# Mutations in a minibinder against a CSN8/PSMD8/EIF3K domain-containing protein

Target, a eumetazoan CSN8/PSMD8/EIF3K domain-containing protein (possibly one domain of it): MADIAEKPDFEELCIKCEQMELDGSASGEVYTQLLAVYLFQNDICNAKFLWKRTPDEIKLSTPELAKLWNVGCHIWKRDFVAVYNALKEEWSPSIQPIIAALTEKLQKRTFDLVVSNDTPLSEQKTWPN

Starting minibinder: SAAEANTIAQIDRTIKEIKEILIEIASAEDDDSREQLIKELATLLKMLIKFIRQLIKLELENQ

Predicted structure:
């Protein structure tokens, strides 16, 4: 089953998006795709620094990017109820495959945490807000 | 050029962030915090290399 572990080919997309940012041709769509790939890769450091360096104009004009950043924040807080609720929203075709892959990966990782004796969100208080 | 100026600004920003992270590493109170900061430092160093390579590329294209 080696090819069942075949990863979606987001590494090529990642390299392309990173080069477009370096060339100064990155749109809000490119930043959104790159953030989605970093979250899928569990590369929180790159995701954090991408958000910090994303121009404010792009943040303000790209609601989907801010929405995806919020998903990243929920992942960081281990608020997986909020993560799954946010991932159910509609996403543009350019990132939907990445979101689907991220969702599947997070479901598997949550299962692994339960098996490894980590306390699941069901034992932590639900944040009422 | 505007592209070169933007790349230089990103290099400067990245160097400032590296300096800040080094200070935080020096004052980290526990091993978990220090380990996370070291991961961030590694990420910033990789970013810096990419920006420097981009600047070199832009300089060569202007030759």
């Amino acid at each position: 089953m080696a090819d069942i572990a075949e990863k979606p080919d987001f590494e090529e997309l990642c390299i392309k998006c990173e080069q477009m940012e370096l060339d100064g041709s990155a749109s809000g769509e490119v930043y959104t795709q790159l953030l989605a790939v970093y979250l899928f890769q569990n590369d929180i450091c790159n995701a954090k620094f991408l958000w910090k360096r994303t121009p404010d104009e792009i943040k303000l004009s790209t609601p989907e990017l801010a929405k995806l950043w919020n998903v990243g924040c929920h992942i960081w807080k281990r608020d997986f109820v909020a993560v799954y609720n946010a991932l159910k929203e509609e996403w543009s075709p350019s990132i939907q495959p990445i979101i689907a892959a991220l969702t599947e990966k997070l479901q598997k990782r949550t299962f692994d945490l339960v098996v490894s004796n980590d306390t699941p969100l069901s034992e932590q208080k639900t944040w009422p807000n | 050029s505007a592209a070169e100026a933007n790349t230089i600004a990103q290099i400067d920003r990245t160097i400032k962030e590296i300096k800040e992270i080094l200070i935080e590493i020096a004052s980290a109170e526990d091993d978990d915090s220090r380990e996370q900061l070291i991961k961030e430092l590694a990420t910033l160093l990789k970013m810096l290399i990419k920006f420097i390579r981009q600047l070199i590329k832009l300089e060569l294209e202007n030759q």

The target site was mostly helical. Its hydrophobic Leu22 lay among the acidic Glu18, Glu21 and Asp23, while Phe49 lay beside Cys45, Asn46 and the basic Lys48, Lys52 and Arg53. The binder engaged it mainly through helix 2, with Arg13 and Glu17 contributing from helix 1.

All structures and changes in binding were predictions, not measurements. Each step was compared with the parent, the best design up to that point.

## Polar contacts and the face of helix 2

Step 1 combined Glu17 to Asp, Lys39 to Arg and Gln54 to Glu, and ranked far worse. Asp17 kept the salt bridge to target Lys52, and position 39 still only grazed target Cys45. On helix 2, Glu54 lost the glutamine's hydrogen bonds to target Gln19, Asp23 and the Leu22 backbone, and put a negative charge near Asp23. Repulsion was a plausible cause, though not isolated. The parent was retained.

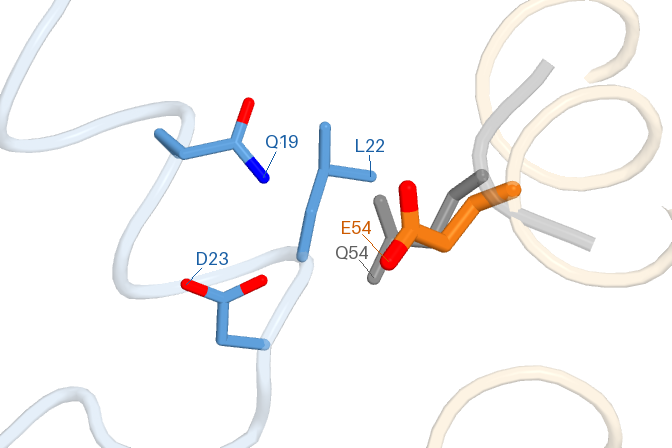
Gln54 to Glu near target Gln19, Leu22 and Asp23, with the old side chain gray, the new one orange and target residues blue. The close-ups each come from a single predicted structure, whose polar contacts are dashed; some don't hold up in repeat predictions, and the text doesn't count them.

In step 2, Gln10 to Asp and Glu40 to Ile sent computed binding sharply down. Gln10 had only brushed target Arg53, whereas Glu40 on helix 2 had rested against target Cys45 and Phe49 and formed a salt bridge with Lys48. Isoleucine cannot pair with a charge, but the variant could not be placed reliably, so the cause remained uncertain. Both mutations were dropped.

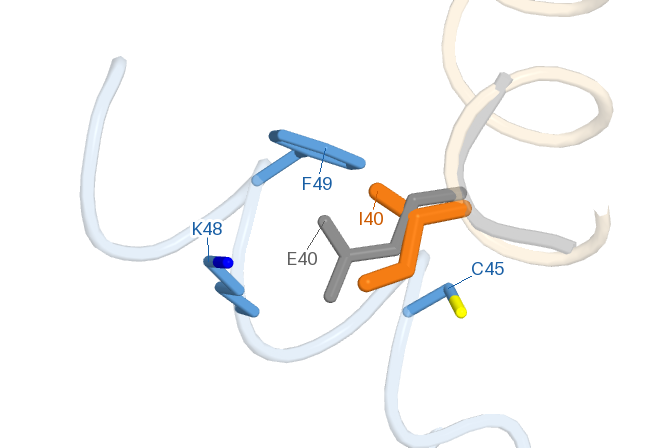
Glu40 to Ile, overlaid on the parent's pose, with target Cys45, Lys48 and Phe49.

Step 3 introduced Arg13 to Gln, Met47 to Ala and Phe51 to Asn, and ranked worse. Position 13 let go of target Lys52 and Arg53, position 47 left target Phe49 and Arg53, and Asn51 scarcely reached target Leu22. The binder shifted, bringing its Asn6 against target Glu21, Leu22 and Gly24, but this apparently did not offset the lost hydrophobic packing. The parent stood.

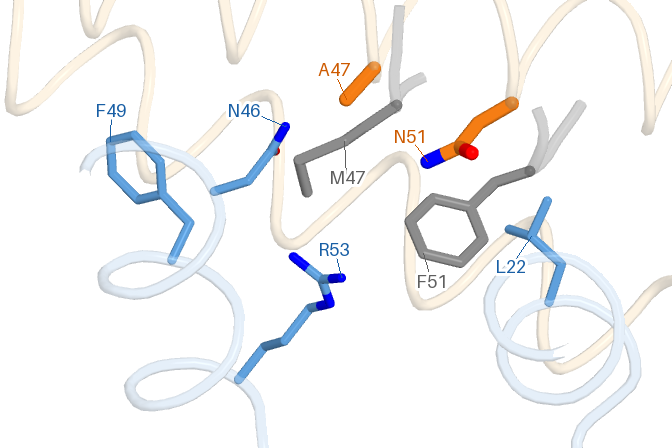
Met47 to Ala and Phe51 to Asn with target Leu22, Asn46, Phe49 and Arg53.

## Charges around the site

Step 4 made Arg13 to Gln alone, which ranked better and became the parent. Arg13 had hydrogen-bonded to the backbone of target Lys52 and lain against Arg53, while glutamine made no lasting contact. Removing a positive charge beside these basic residues may have outweighed the loss. The result also pointed to positions 47 and 51 as the likely source of the decline in step 3.

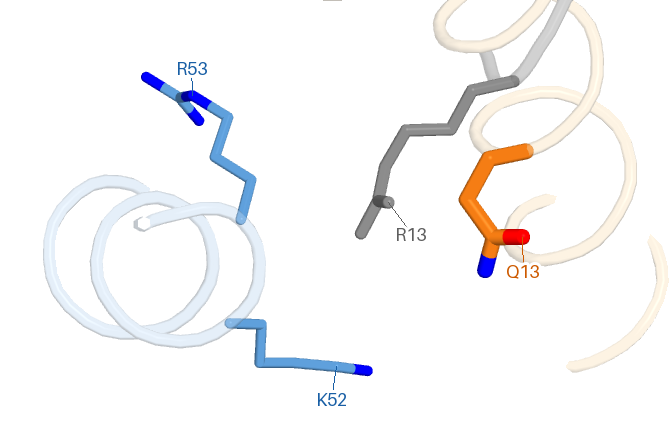
Arg13 to Gln beside target Lys52 and Arg53.

With Glu24 to Arg in step 5, computed binding went down, and the mutation was discarded. This helix 1 glutamate had grazed target Lys125, and arginine held no stable contact. So faint a contact explained little, although the charge reversal may have been unfavorable near the lysine.

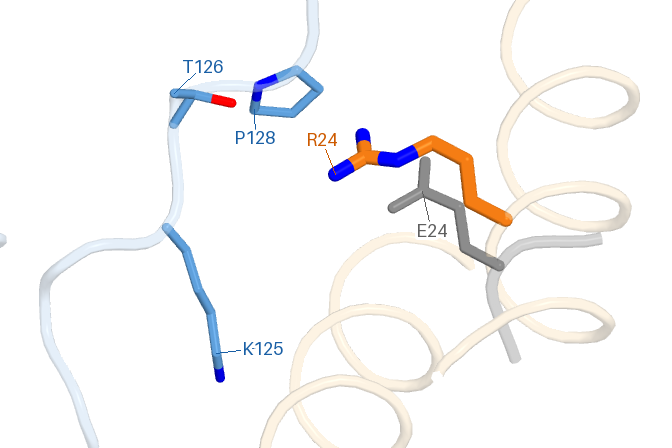
Glu24 to Arg with target Lys125, Thr126 and Pro128.

Step 6 paired Ala3 to Lys with Lys50 to Arg, and the modelled interface improved. Lys3, early in helix 1, just reached target Asp23. Arg50 on helix 2 kept the salt bridge to target Glu18 and added packing against Glu18 and Leu22, despite approaching the positive Arg53. Both residues plausibly suited the acidic patch, and they were carried forward together.

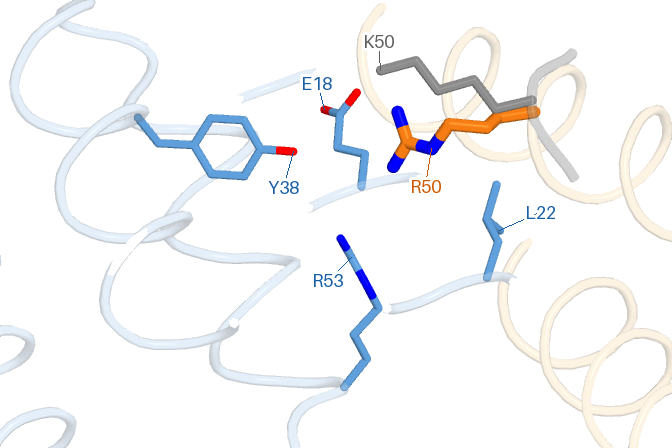
Lys50 to Arg among target Glu18, Leu22, Tyr38 and Arg53.

Step 7, Lys39 to Glu with Glu40 to Leu, ranked far worse and was rejected. No dependable binding arrangement emerged. Lys39 had been marginal to the interface, so the resemblance to step 2 suggested that a hydrophobic residue could not replace Glu40 and its salt bridge to target Lys48. Neither step changed position 40 alone.

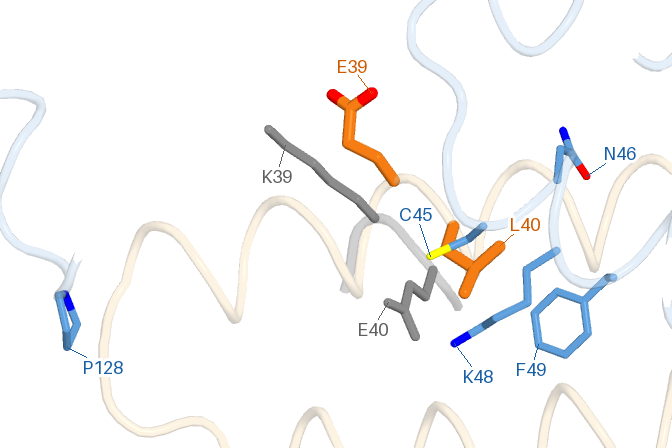
Glu40 to Leu and Lys39 to Glu near target Cys45, Asn46, Lys48 and Phe49.

## The surfaces around target Leu22 and Phe49

In step 8, Ile21 to Asn and Phe51 to Tyr raised computed binding, giving a new parent. Binder position 21 stayed out of the interface, and Tyr51 lay against target Leu22 as phenylalanine had. The contacts did not explain the gain.

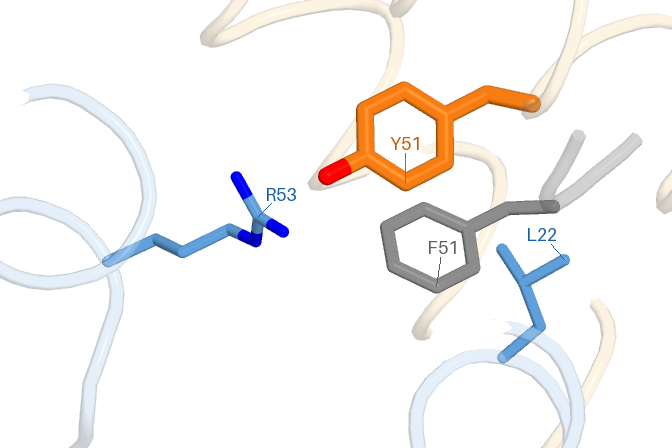
Phe51 to Tyr with target Leu22 and Arg53.

Step 9 brought Lys3 to Val and Glu17 to Val, and the modelled interface deteriorated greatly. Val3 sat against target Asp23, but Val17 gave up the salt bridge to target Lys52 and only skimmed that residue and Phe49. Binder Arg50 also lost its packing with target Glu18. Valine may have been too short to replace the charge pair with useful packing. Neither mutation was kept.

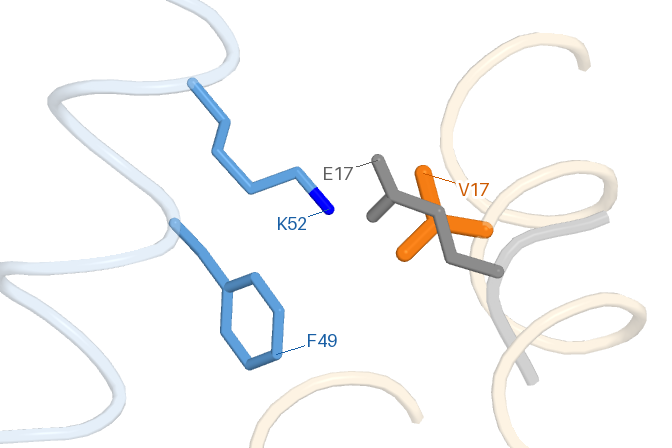
Glu17 to Val facing target Phe49 and Lys52.

Step 10 combined Gln10 to Leu, Gln13 to Thr and Glu17 to Phe, all on helix 1, and ranked better. Leu10 gained packing with target Glu21 and Leu22, and Thr13 lightly touched target Arg53. Phe17 traded the salt bridge for packing across target Phe49, Lys52 and Arg53, plausibly because a large ring can cover both an aromatic neighbor and the hydrocarbon stems of basic side chains. Binder Lys3 settled against target Asp23 and binder Asn6 hydrogen-bonded to the target backbone at Glu21 and Leu22, while binder Thr43 left target Phe49. All three mutations entered the parent.

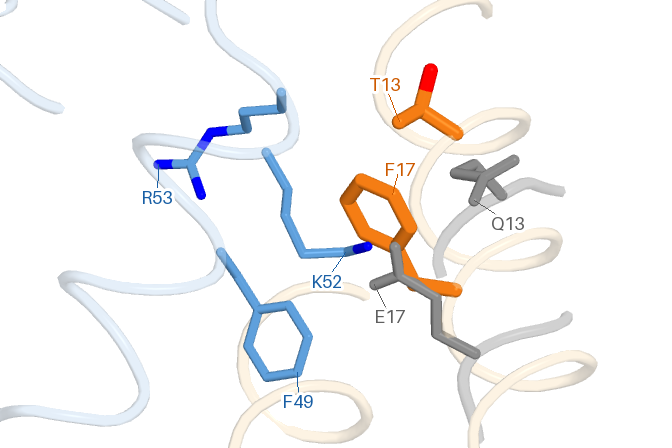
Glu17 to Phe and Gln13 to Thr with target Phe49, Lys52 and Arg53.

Gln54 to Met, in step 11, left computed binding about the same and was not adopted. In this parent Gln54 no longer made its original hydrogen bonds and simply leaned on target Leu22, as methionine also did.

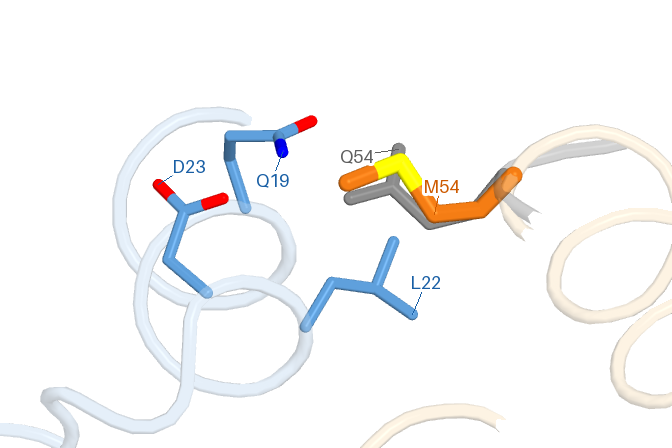
Gln54 to Met near target Gln19, Leu22 and Asp23.

## Contacts across both binder helices

Step 12 made Phe17 to Arg, Glu40 to Asp and Arg50 to Tyr, and ranked far worse. Arg17 lost the ring's packing and merely brushed target Arg53, while the shorter Asp40 made no persistent contact. The binder adopted a different pose, with Tyr50 away from target Glu18, hydrogen-bonded to target Asp43 and resting on Cys45, Asn46 and Phe49. Losing several anchors at once probably displaced it. The parent was unchanged.

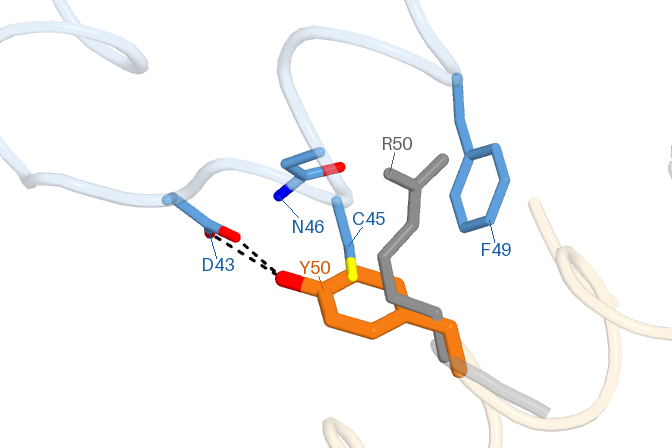
Arg50 to Tyr, with the parent overlaid on the new pose, near target Asp43, Cys45, Asn46 and Phe49.

In step 13, Glu29 to Thr, Glu35 to Ala and Tyr51 to Phe ranked about level with the parent and were not kept. Positions 29, in a loop, and 35, on helix 2, remained clear of the target. Phe51 preserved packing with target Leu22 but lacked the hydrogen bond that Tyr51 by now made to target Arg53, suggesting that this bond added little.

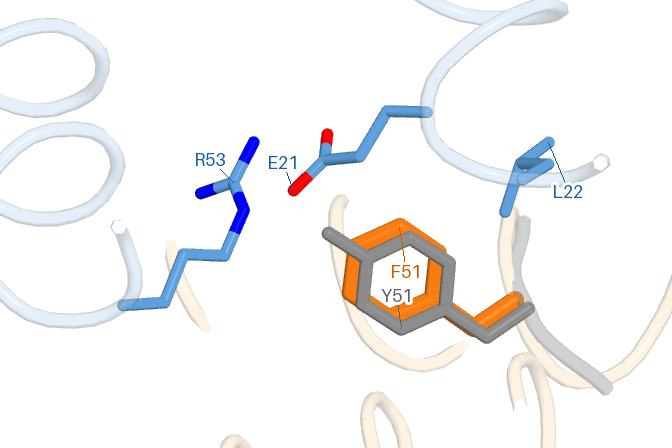
Tyr51 to Phe with target Glu21, Leu22 and Arg53.

Step 14, Leu10 to Asp alone, was expected to hurt binding, so leucine stayed. Aspartate lost the packing against target Glu21 and Leu22. Binder Lys3 also lost its packing with target Asp23, and binder Asn6 its hydrogen bonds to the target backbone. Leucine thus appeared to hold this end of helix 1 against a patch poorly suited to a short acid.

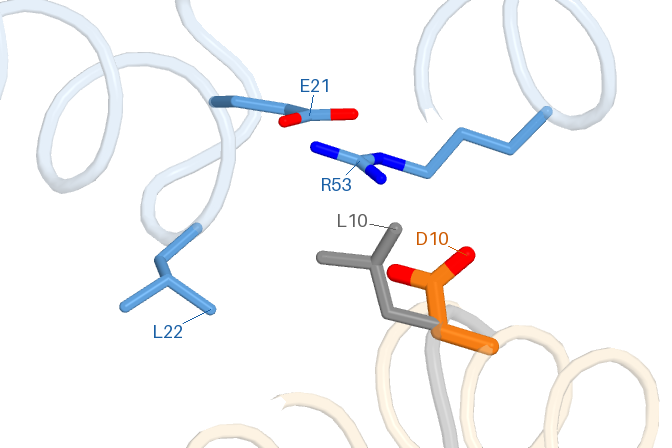
Leu10 to Asp with target Glu21, Leu22 and Arg53.

Step 15 combined Met47 to Leu, Arg50 to Lys and Tyr51 to Phe, with little change in computed binding. Leu47 only grazed target Asn46, Phe49 and Arg53, and Lys50 made no salt bridge to target Glu18. Binder Lys3 and Leu10 also lost some packing. Phe51 lay against both target Leu22 and Arg53, which may have compensated, but the contacts did not fully explain the tie. The parent was retained.

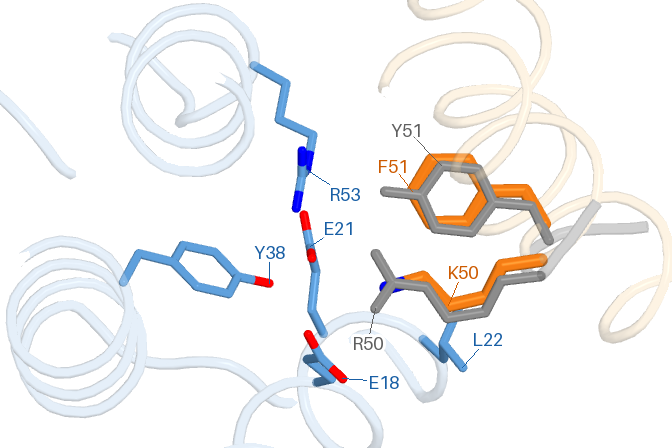
Arg50 to Lys and Tyr51 to Phe among target Glu18, Glu21, Leu22, Tyr38 and Arg53.

After Leu10 to Lys, Thr43 to Asp and Tyr51 to Met in step 16, computed binding fell steeply. Lys10 formed a salt bridge with target Glu21 but left Leu22, while Met51 kept contact with target Leu22 without the hydrogen bond to Arg53. On helix 2, the binder's new Asp43 lost packing with target Asn46 and approached the target's own Asp43. Repulsion there and poorer coverage of Leu22 may both have contributed. The set was discarded.

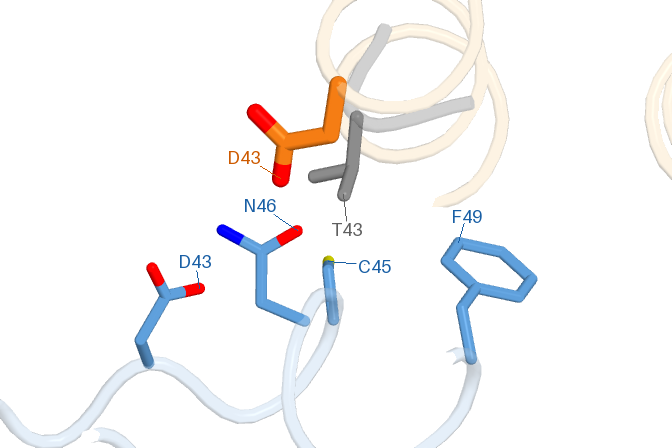
Binder Thr43 to Asp beside target Asp43, Cys45, Asn46 and Phe49.

Step 17 introduced Phe17 to Tyr, Leu37 to Met and Leu44 to Val, which ranked worse and were not adopted. Tyr17 retained target Phe49 and Lys52 but lost Arg53, Val44 still met target Phe49, and position 37 stayed outside the interface. Binder Thr13 and Thr14 gained packing, but binder Glu40 lost its packing with target Lys48 and Phe49. These conservative changes may together have disturbed the fit around Phe49.

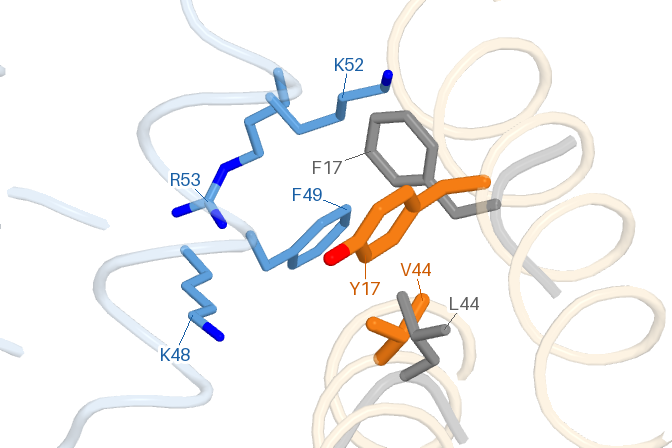
Phe17 to Tyr and Leu44 to Val with target Lys48, Phe49, Lys52 and Arg53.

## The whole interface

The best design was the one from step 10: SAKEANTIALIDTTIKFIKENLIEIASAEDDDSREQLIKELATLLKMLIRYIRQLIKLELENQ

It carried Ala3 to Lys, Gln10 to Leu, Arg13 to Thr, Glu17 to Phe, Ile21 to Asn, Lys50 to Arg and Phe51 to Tyr. It ranked far better than the start, and its interface was predicted with confidence.

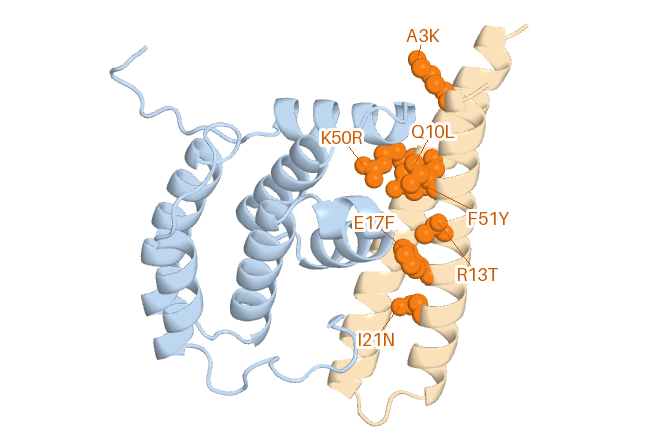
The final complex, with the target pale blue, the binder pale orange and side chains that differ from the start as orange spheres.

The predictions favored hydrophobic cover for both target Leu22 and Phe49. At Leu22, this came from binder Leu10 and an aromatic residue at 51, either Phe or Tyr, with Gln or Met at 54. At Phe49, it came from binder Phe17, Leu44 and Met47. Around these, the favored design placed Glu40 opposite target Lys48, a basic residue at 50 near target Glu18, and neutral Thr43 against target Cys45 and Asn46, with binder Lys3 and Asn6 along the acidic edge.

Single mutations argued against Asp at binder position 10 and Arg at 13 or 24. Less directly, combined mutations disfavored acids at 43 or 54, near the target's aspartates, as well as replacement of Glu40, a short or basic residue at 17, and loss of hydrophobic bulk at 47 and 51.